The target is an Hpt (histidine phosphotransfer) domain-containing protein from Vibrio, and the sequence used here may be just one domain of it. The site is a helical surface where polar and charged side chains lie among small hydrophobic patches.

Target sequence: MIDIAQLEEMFEGDKELIQALFMAYLDDNSQAESKVQENVTNKNFEQLFFISHTLYGTLFNLCEFDITPNLKQLEEAARDGELSSTEDLTKVLTELPKIEQQMQAYIS

The binder is a 115-residue nanobody, which starts as: QVQLVESGGALVQPGGSLRLSCAASGFTVSTRNMRWYRQAPGKEREWVAGMLSVFGRTSYEDSVKGRFTISRDDARNTVYLQMNSLKPEDTAVYYCNVGLLGNYWGQGTQVTVSS

Backbone model:
Amino acid sequence: MIDIAQLEEMFEGDKELIQALFMAYLDDNSQAESKVQENVTNKNFEQLFFISHTLYGTLFNLCEFDITPNLKQLEEAARDGELSSTEDLTKVLTELPKIEQQMQAYIS
Amino acid sequence: QVQLVESGGALVQPGGSLRLSCAASGFTVSTRNMRWYRQAPGKEREWVAGMLSVFGRTSYEDSVKGRFTISRDDARNTVYLQMNSLKPEDTAVYYCNVGLLGNYWGQGTQVTVSS
Repeated sequence: MIDIAQLEEMFEGDKELIQALFMAYLDDNSQAESKVQENVTNKNFEQLFFISHTLYGTLFNLCEFDITPNLKQLEEAARDGELSSTEDLTKVLTELPKIEQQMQAYIS
Repeated sequence: QVQLVESGGALVQPGGSLRLSCAASGFTVSTRNMRWYRQAPGKEREWVAGMLSVFGRTSYEDSVKGRFTISRDDARNTVYLQMNSLKPEDTAVYYCNVGLLGNYWGQGTQVTVSS
């Protein structure tokens, strides 16, 4: 989950800017759950590295600090041609749609 | 076409039990990530439980762990939420949700826990 309070402090309470950042994320990443799960299933480590690296950087900059460590582990394992732990993968796949719902609620 | 129909919501006393059902059509529940959300009056919709189509994993929101169980019946293409030891704070409309197909929701079923 995104730390909304810290994100608002970072942007000096500019709610319209934060809404625009969430809209951009959702536009670019609305299929993140399906892309991660498909590439895990297919063991496509080059794509898993790329997706996890991109999601890590994007979410960390939005003050998401709960699953970003798990995304880093997925990125590192994929670089080495491996899957991260089942616990890391379960948390990422469970939390990504919750983060998207958090953003949608903020925009509405 | 994808449809989700929730049922089983009722008025129940604190400490009671209910089983919610989510009948699915247009896809096979065992191949998708299935979830329950709830929304109390004046509050935002919150995730309650999820079942991944991979790894055999279920997950629960902390306040319902040990009380709620998500399950499915593949023959009936139906997902369940067994709710035990119900509390007044569990009062909400409960929604079924499917991932990996786009974001589809049912119409919801009302659960009211009141003495």

Residues are numbered sequentially along each chain, without an antibody numbering scheme. Every structure and every effect on binding here comes from a computer prediction, and none is measured.

In the starting binder's CDR1 loop, N33 hydrogen-bonds to target E33 and Q37, while R35 forms a salt bridge with target E33 and rests against target P97. Framework W47 lies across target T94 and K98. In CDR2, L52 meets target T90 and L93, S53 and V54 engage target Q37, F55 covers target T86 and L89, and R57 reaches target E87 and T90. In CDR3, L100 touches target E33 and S34.

Each step applies one or two swaps to the running best, the best binder design up to that point.

## Step 1: T31D and V54I

Per the model, binding after T31D and V54I improves on the starting design. Binder position 31, in CDR1, has no lasting target contact as either threonine or aspartate. In CDR2, isoleucine keeps valine's contact with target Q37 and, being one carbon larger, also reaches target L93. That added hydrophobic contact is a plausible source of the gain, although the two swaps are not separated. Both are carried forward.

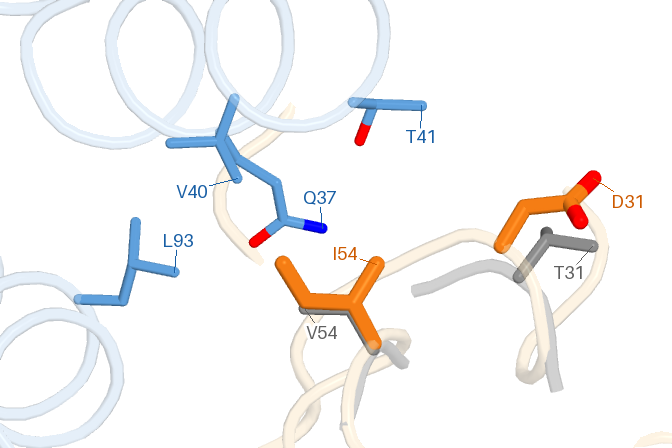
V54I and T31D, with old side chains in gray, new ones in orange, and target Q37, V40, T41 and L93 in blue. Only one of the repeated predictions is pictured each time, with dashes for its possible hydrogen bonds; the discussion ignores those that don't recur across predictions.

## Step 2: R35Q and I54L

Carrying R35Q and I54L, the binder is predicted to bind far worse than the running best. The model cannot place it reliably, so only the old contacts offer clues. Neutral glutamine cannot replace the salt bridge from binder R35 to target E33, and leucine presents a different shape to target Q37 and L93. Either change could be responsible, and neither is kept.

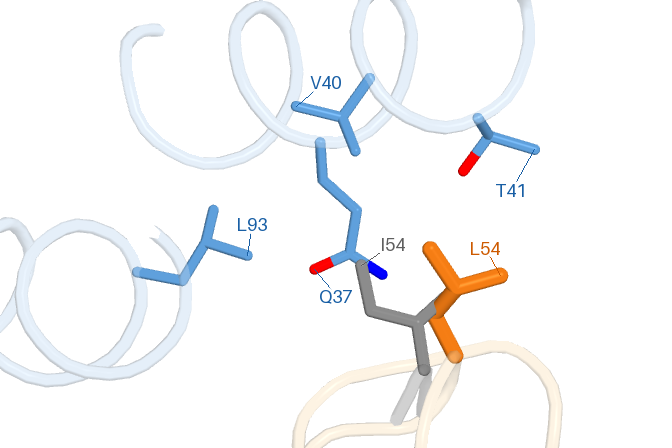
I54L laid onto the earlier pose, beside target Q37, V40, T41 and L93.

## Step 3: F55P

The modelled complex between the target and the F55P variant is much weaker than with the running best. The ring of binder F55 lies against target T86 and L89, whereas the variant has no dependable pose. Proline removes that broad surface and restricts the backbone, so both packing and the shape of CDR2 may suffer. F55 stays.

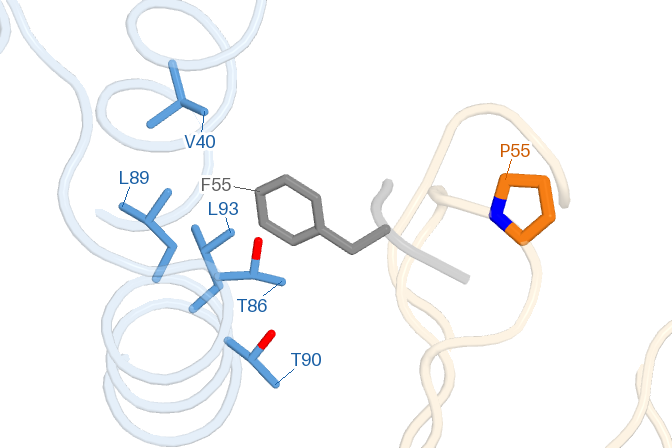
F55P laid onto the earlier pose, near target T86, L89, T90 and L93.

## Step 4: L52Y

For the L52Y variant, the computed result is a large loss of binding relative to the running best. Binder L52 sits against target T90 and L93, a surface suited to a compact nonpolar side chain. Tyrosine is longer, more rigid and tipped with a hydroxyl, so it may not fit, though there is no trustworthy pose to confirm a clash. The swap is dropped.

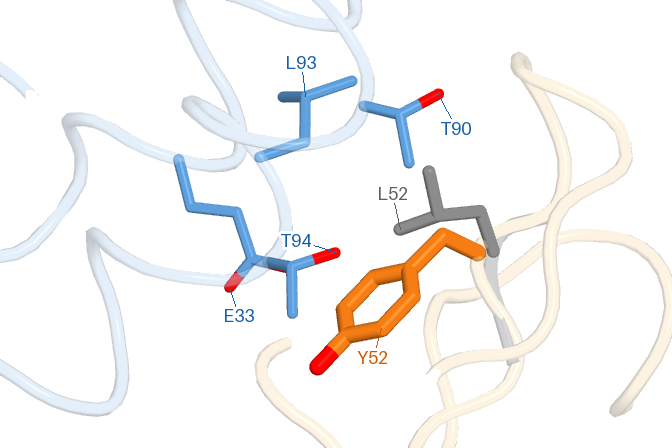
L52Y overlaid on the earlier pose, with target E33, T90, L93 and T94.

## Step 5: L52F and L101F

After L52F and L101F, the binder is expected to hold the target far more loosely than the running best does. Its placement becomes uncertain. Binder L101, in CDR3, has no stable contact to lose, while position 52 again brings a ring to target T90 and L93. Since phenylalanine has no hydroxyl, bulk may be the shared problem, but L101F could also contribute. Both swaps are discarded.

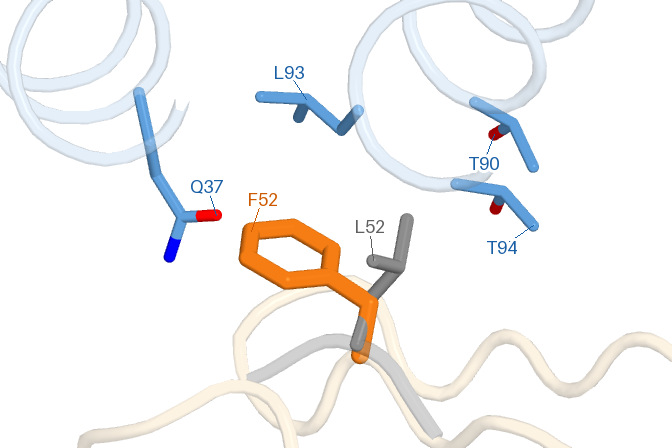
L52F overlaid on the earlier pose, with target Q37, T90, L93 and T94.

## Step 6: L52Y and I54L

Per the model, binding after L52Y and I54L falls far below the running best. Both original CDR2 residues touch target L93, and no convincing arrangement emerges once they are replaced. L52Y is already damaging alone, so this step shows only that I54L does not rescue it. The running best is unchanged.

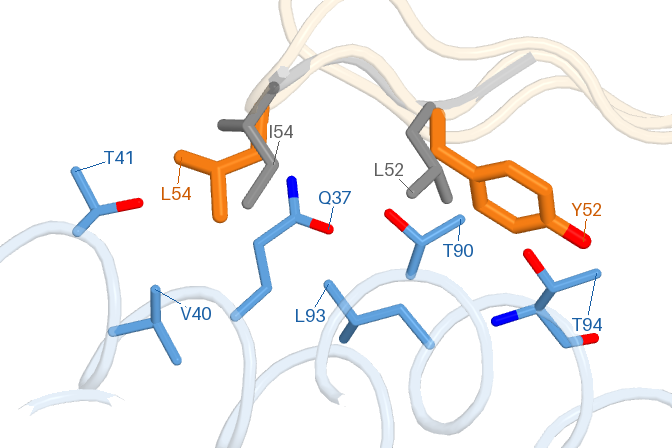
L52Y and I54L laid onto the earlier pose, near target Q37, V40, T90 and L93.

## Step 7: S59N

Carrying S59N, the binder is predicted to bind worse than the running best. Binder S59, in CDR2, only grazes target T90 and T94, while asparagine packs against target T94 and hydrogen-bonds to it. These contacts do not explain the loss. In general, a new hydrogen bond need not help, because both partners give up bonds to water to make it. Serine stays.

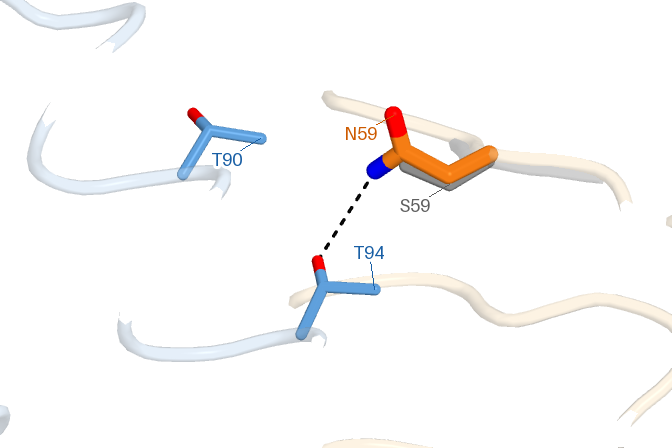
S59N beside target T90 and T94.

## Step 8: N33I

The N33I variant forms a much weaker predicted complex than the running best. The amide of binder N33 hydrogen-bonds to target E33 and Q37. Isoleucine's side chain can make neither bond, and the model finds no clear binding position. Setting a hydrocarbon against these polar partners probably leaves them unsatisfied. The swap is not kept.

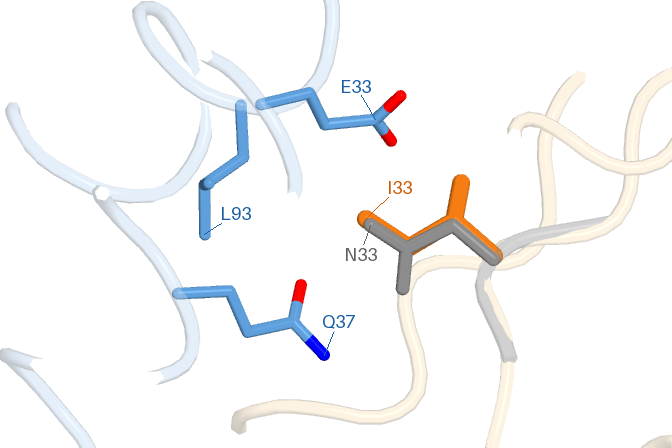
N33I laid onto the earlier pose, with target E33, Q37 and L93.

## Step 9: F55L

When binding is computed for the F55L variant, the result is a large loss relative to the running best. Leucine is still hydrophobic, yet the binder no longer settles into a reliable pose. This suggests that the patch at target T86 and L89 needs the reach or flat face of phenylalanine as well as its nonpolar character. Binder F55 is retained.

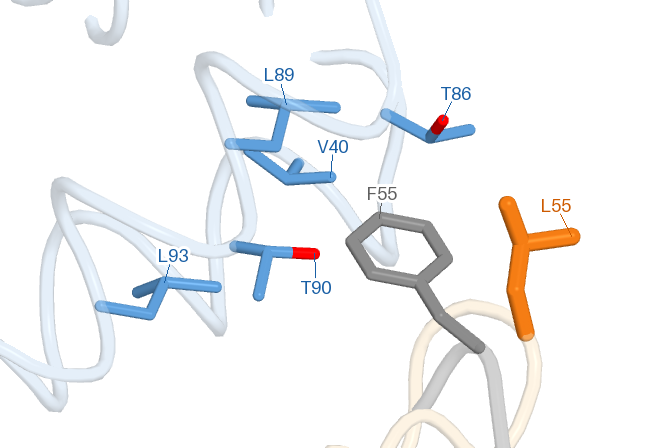
F55L among target V40, T86, L89, T90 and L93.

## Step 10: R57F and G102P

After R57F and G102P, the modelled binder grips the target far more loosely than the running best does. Phenylalanine cannot make the salt bridge from binder R57 to target E87, and it brings a ring close to target T90. Binder G102 has no persistent target contact, but proline there could reshape CDR3. With two swaps and an uncertain pose, the cause remains open. Neither goes forward.

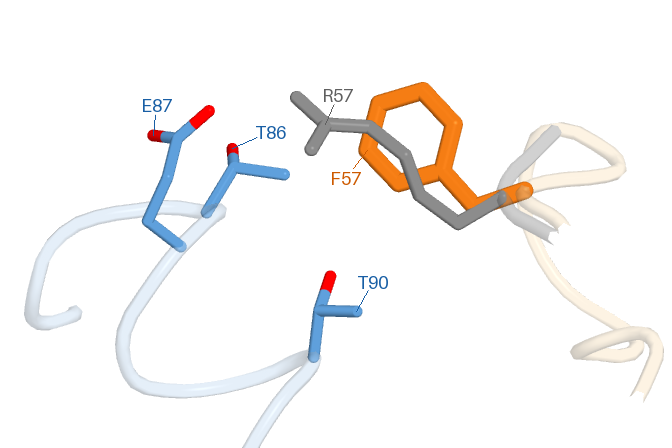
R57F overlaid on the earlier pose, with target T86, E87 and T90.

## Step 11: F55I and L101Y

Per the model, binding after F55I and L101Y drops steeply relative to the running best. The variant cannot be placed with confidence. Isoleucine, like leucine, offers target T86 and L89 a smaller surface than the ring does, which fits the F55L result. An effect of tyrosine at binder position 101 cannot be excluded. Both swaps are set aside.

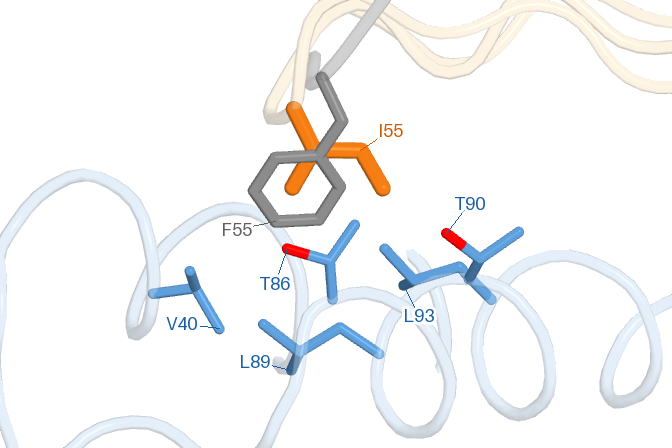
F55I among target V40, T86, L89, T90 and L93.

## Step 12: N33T and F55Y

Carrying N33T and F55Y, the binder is expected to bind much worse than the running best. Both swaps look conservative, but together they leave its position unresolved. Threonine may be too short to reproduce asparagine's bonds to target E33 and Q37, and tyrosine adds a hydroxyl that may sit poorly near target T86 and L89. The step cannot distinguish these possibilities, and neither swap is kept.

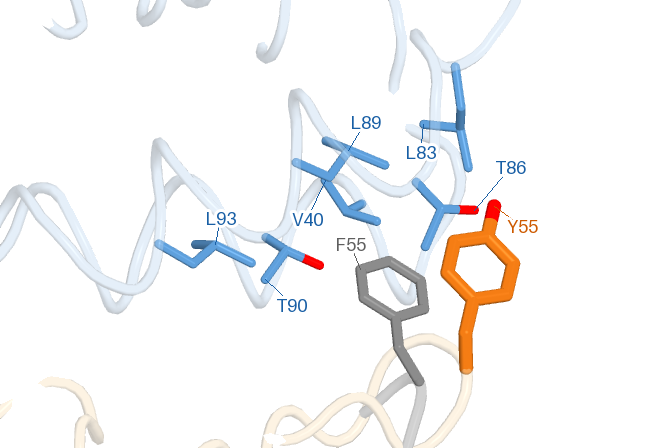
F55Y near target L83, T86, L89, T90 and L93.

## Step 13: R57T

The predicted complex between the target and the R57T variant is tighter than with the running best. Binder R57 forms a salt bridge with target E87 and leans on target T90, whereas threonine only brushes that same T90. The contacts alone therefore do not explain the gain. Exposed salt bridges are often worth little, and a long, flexible arginine may cost more to hold in place than it returns. R57T joins T31D and V54I in the running best.

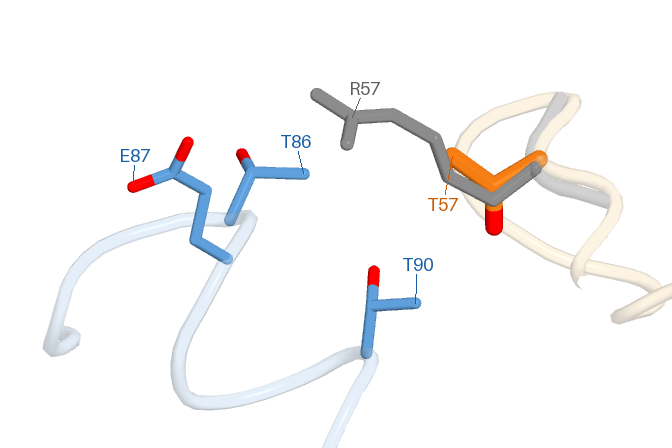
R57T beside target T86, E87 and T90.

## Step 14: L52I and L101G

For the variant with L52I and L101G, computed binding shows a gain over the running best. Binder I52 keeps leucine's contacts with target T90 and L93, and G101 lightly touches target Q31. Nearby, binder I54 trades target L93 for V40, and binder L100 loses contact with target E33 and Q37.

The interface seems to settle a little differently, perhaps through isoleucine's branching, glycine's flexibility or both. Both swaps are carried forward.

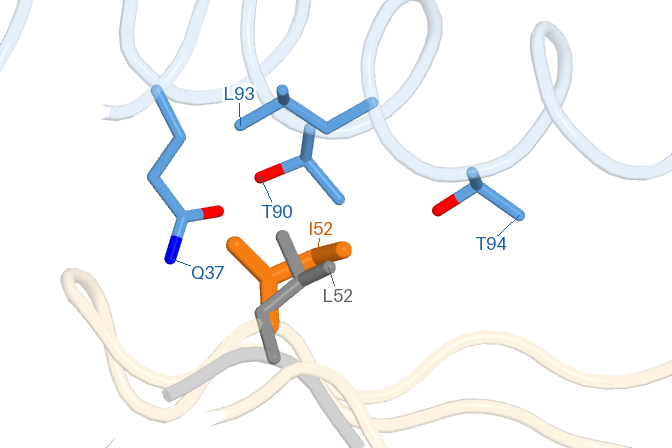
L52I with target Q37, T90, L93 and T94.

## Step 15: R35S and F55N

After R35S and F55N, the binder is predicted to hold on far more weakly than the running best does. Small polar residues replace both the arginine that pairs with target E33 and the ring that covers target T86 and L89, and no credible pose remains. Since losing binder F55 is costly alone, the share due to R35S is unknown. Both swaps are dropped.

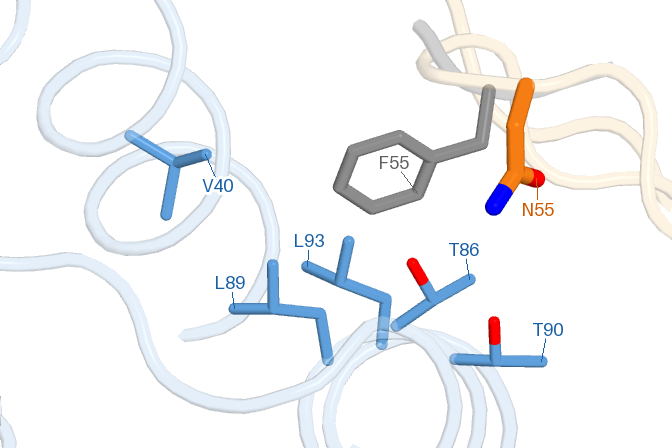
F55N among target V40, T86, L89, T90 and L93.

## Step 16: I54V and G101L

Per the model, binding after I54V and G101L moves downward from the running best. Both swaps restore starting residues. Binder V54 still meets target Q37 but no longer reaches target V40, while position 101 skims target Q31 as either residue. Together with step 1, this suggests that isoleucine's extra carbon is useful, although neither step isolates it. The binder keeps I54 and G101.

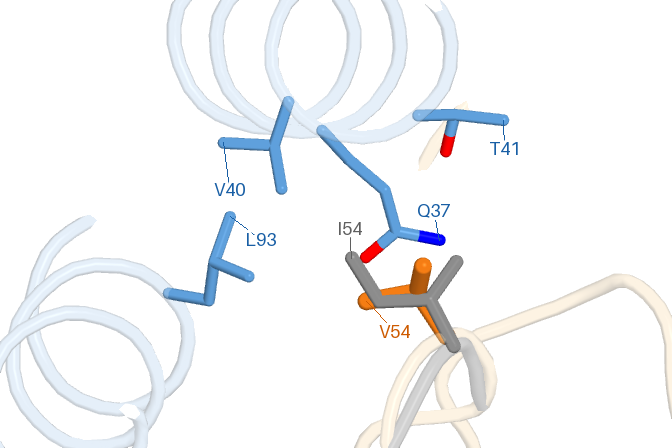
I54V beside target Q37, V40, T41 and L93.

## Step 17: T57R

Carrying T57R, the modelled binder binds far worse than the running best. In the current design, binder T57 both packs against target T90 and hydrogen-bonds to it. Arginine gives up that hydrogen bond and regains the salt bridge to target E87. Meanwhile, target T90 loses contact with binder I52 and gains it with F55.

This single reversal agrees with step 13. The shorter threonine probably lets CDR2 sit more favorably around target T90, and it stays.

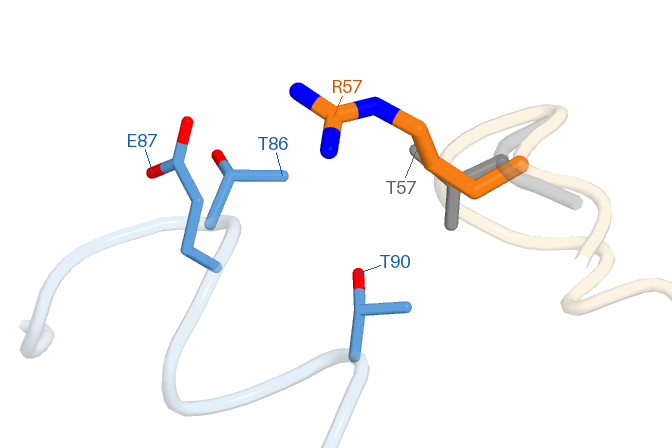
T57R beside target T86, E87 and T90.

## Step 18: I52T and S59R

With I52T and S59R, the computed complex is much less tight than with the running best. The binder's placement is unreliable. Threonine keeps isoleucine's branching but offers less nonpolar surface to target T90 and L93. Arginine adds bulk and charge where serine only just reaches target T90 and T94. Either could account for the loss, and neither is kept.

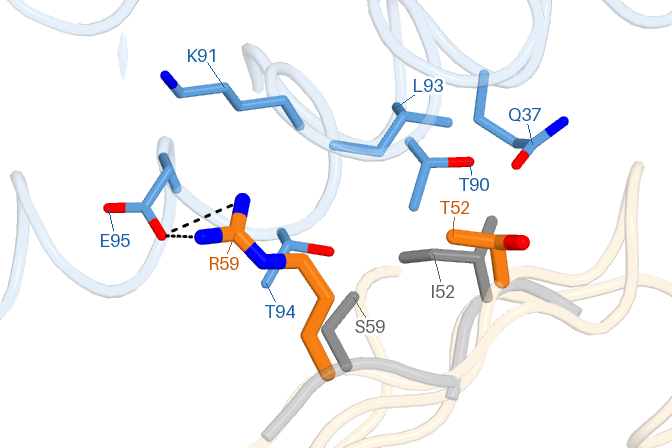
I52T and S59R near target T90, K91, L93, T94 and E95.

## Step 19: I52Y and I54G

For the variant with I52Y and I54G, the predicted result is a large loss relative to the running best. Tyrosine again faces target T90 and L93, while glycine removes the side chain that meets target Q37 and V40. Crowding at one position and a gap at the other are plausible, but the model gives no firm pose to check. Both swaps are discarded.

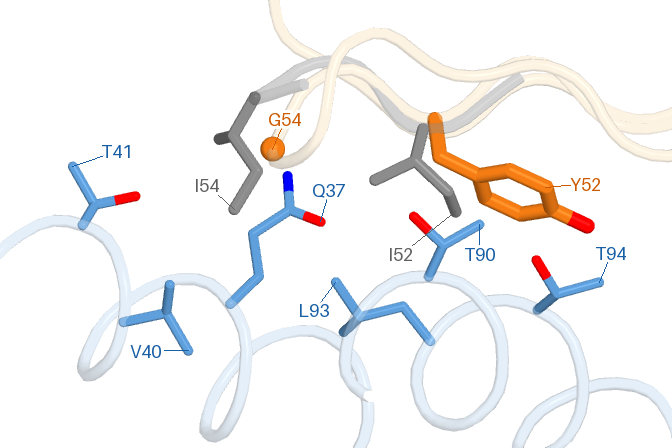
I52Y and I54G laid onto the earlier pose, near target Q37, V40, T90 and L93.

## The resulting design

The overall best is the design from step 14, carrying T31D, L52I, V54I, R57T and L101G. It is predicted to bind far better than the starting nanobody, and its interface is modelled with confidence.

Final sequence: QVQLVESGGALVQPGGSLRLSCAASGFTVSDRNMRWYRQAPGKEREWVAGMISIFGTTSYEDSVKGRFTISRDDARNTVYLQMNSLKPEDTAVYYCNVGLGGNYWGQGTQVTVSS

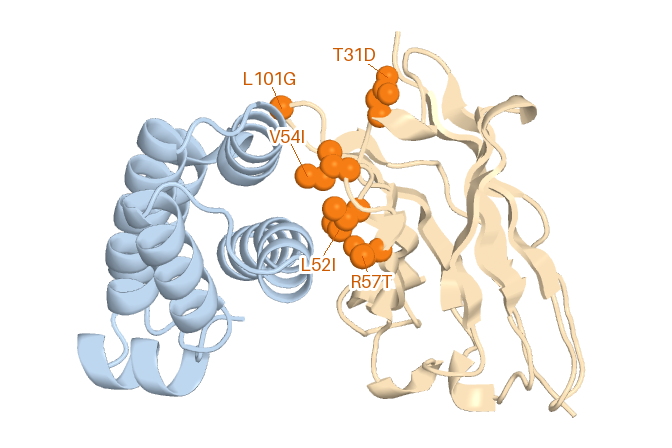
The whole final complex, with the target in pale blue, the binder in pale orange and the side chains that differ from the start as orange spheres.

## What this target wants from a binder

The predictions favor a closely fitted hydrophobic CDR2. Binder position 55 wants phenylalanine against target T86 and L89, and even leucine is a poor substitute. Position 52 suits isoleucine or leucine against target T90 and L93. Position 54 appears to prefer isoleucine, reaching target Q37 and V40, though that evidence comes from paired swaps.

Around this core, the predictions favor small polar side chains: binder N33 bonding to target E33 and Q37, T57 bonding to target T90, and serine over asparagine at position 59. The salt bridge from binder R35 to target E33 looks worth keeping, although R35 is never changed alone. Binder W47, on target T94 and K98, and binder S53, bonded to target Q37, also belong to the interface but are untested.

The predictions argue against aromatic bulk at binder position 52, replacing F55, isoleucine at 33 and arginine at 57. They also caution against judging a swap by the bonds it adds, since both the hydrogen bond from S59N and the salt bridge from T57R come with weaker predicted binding.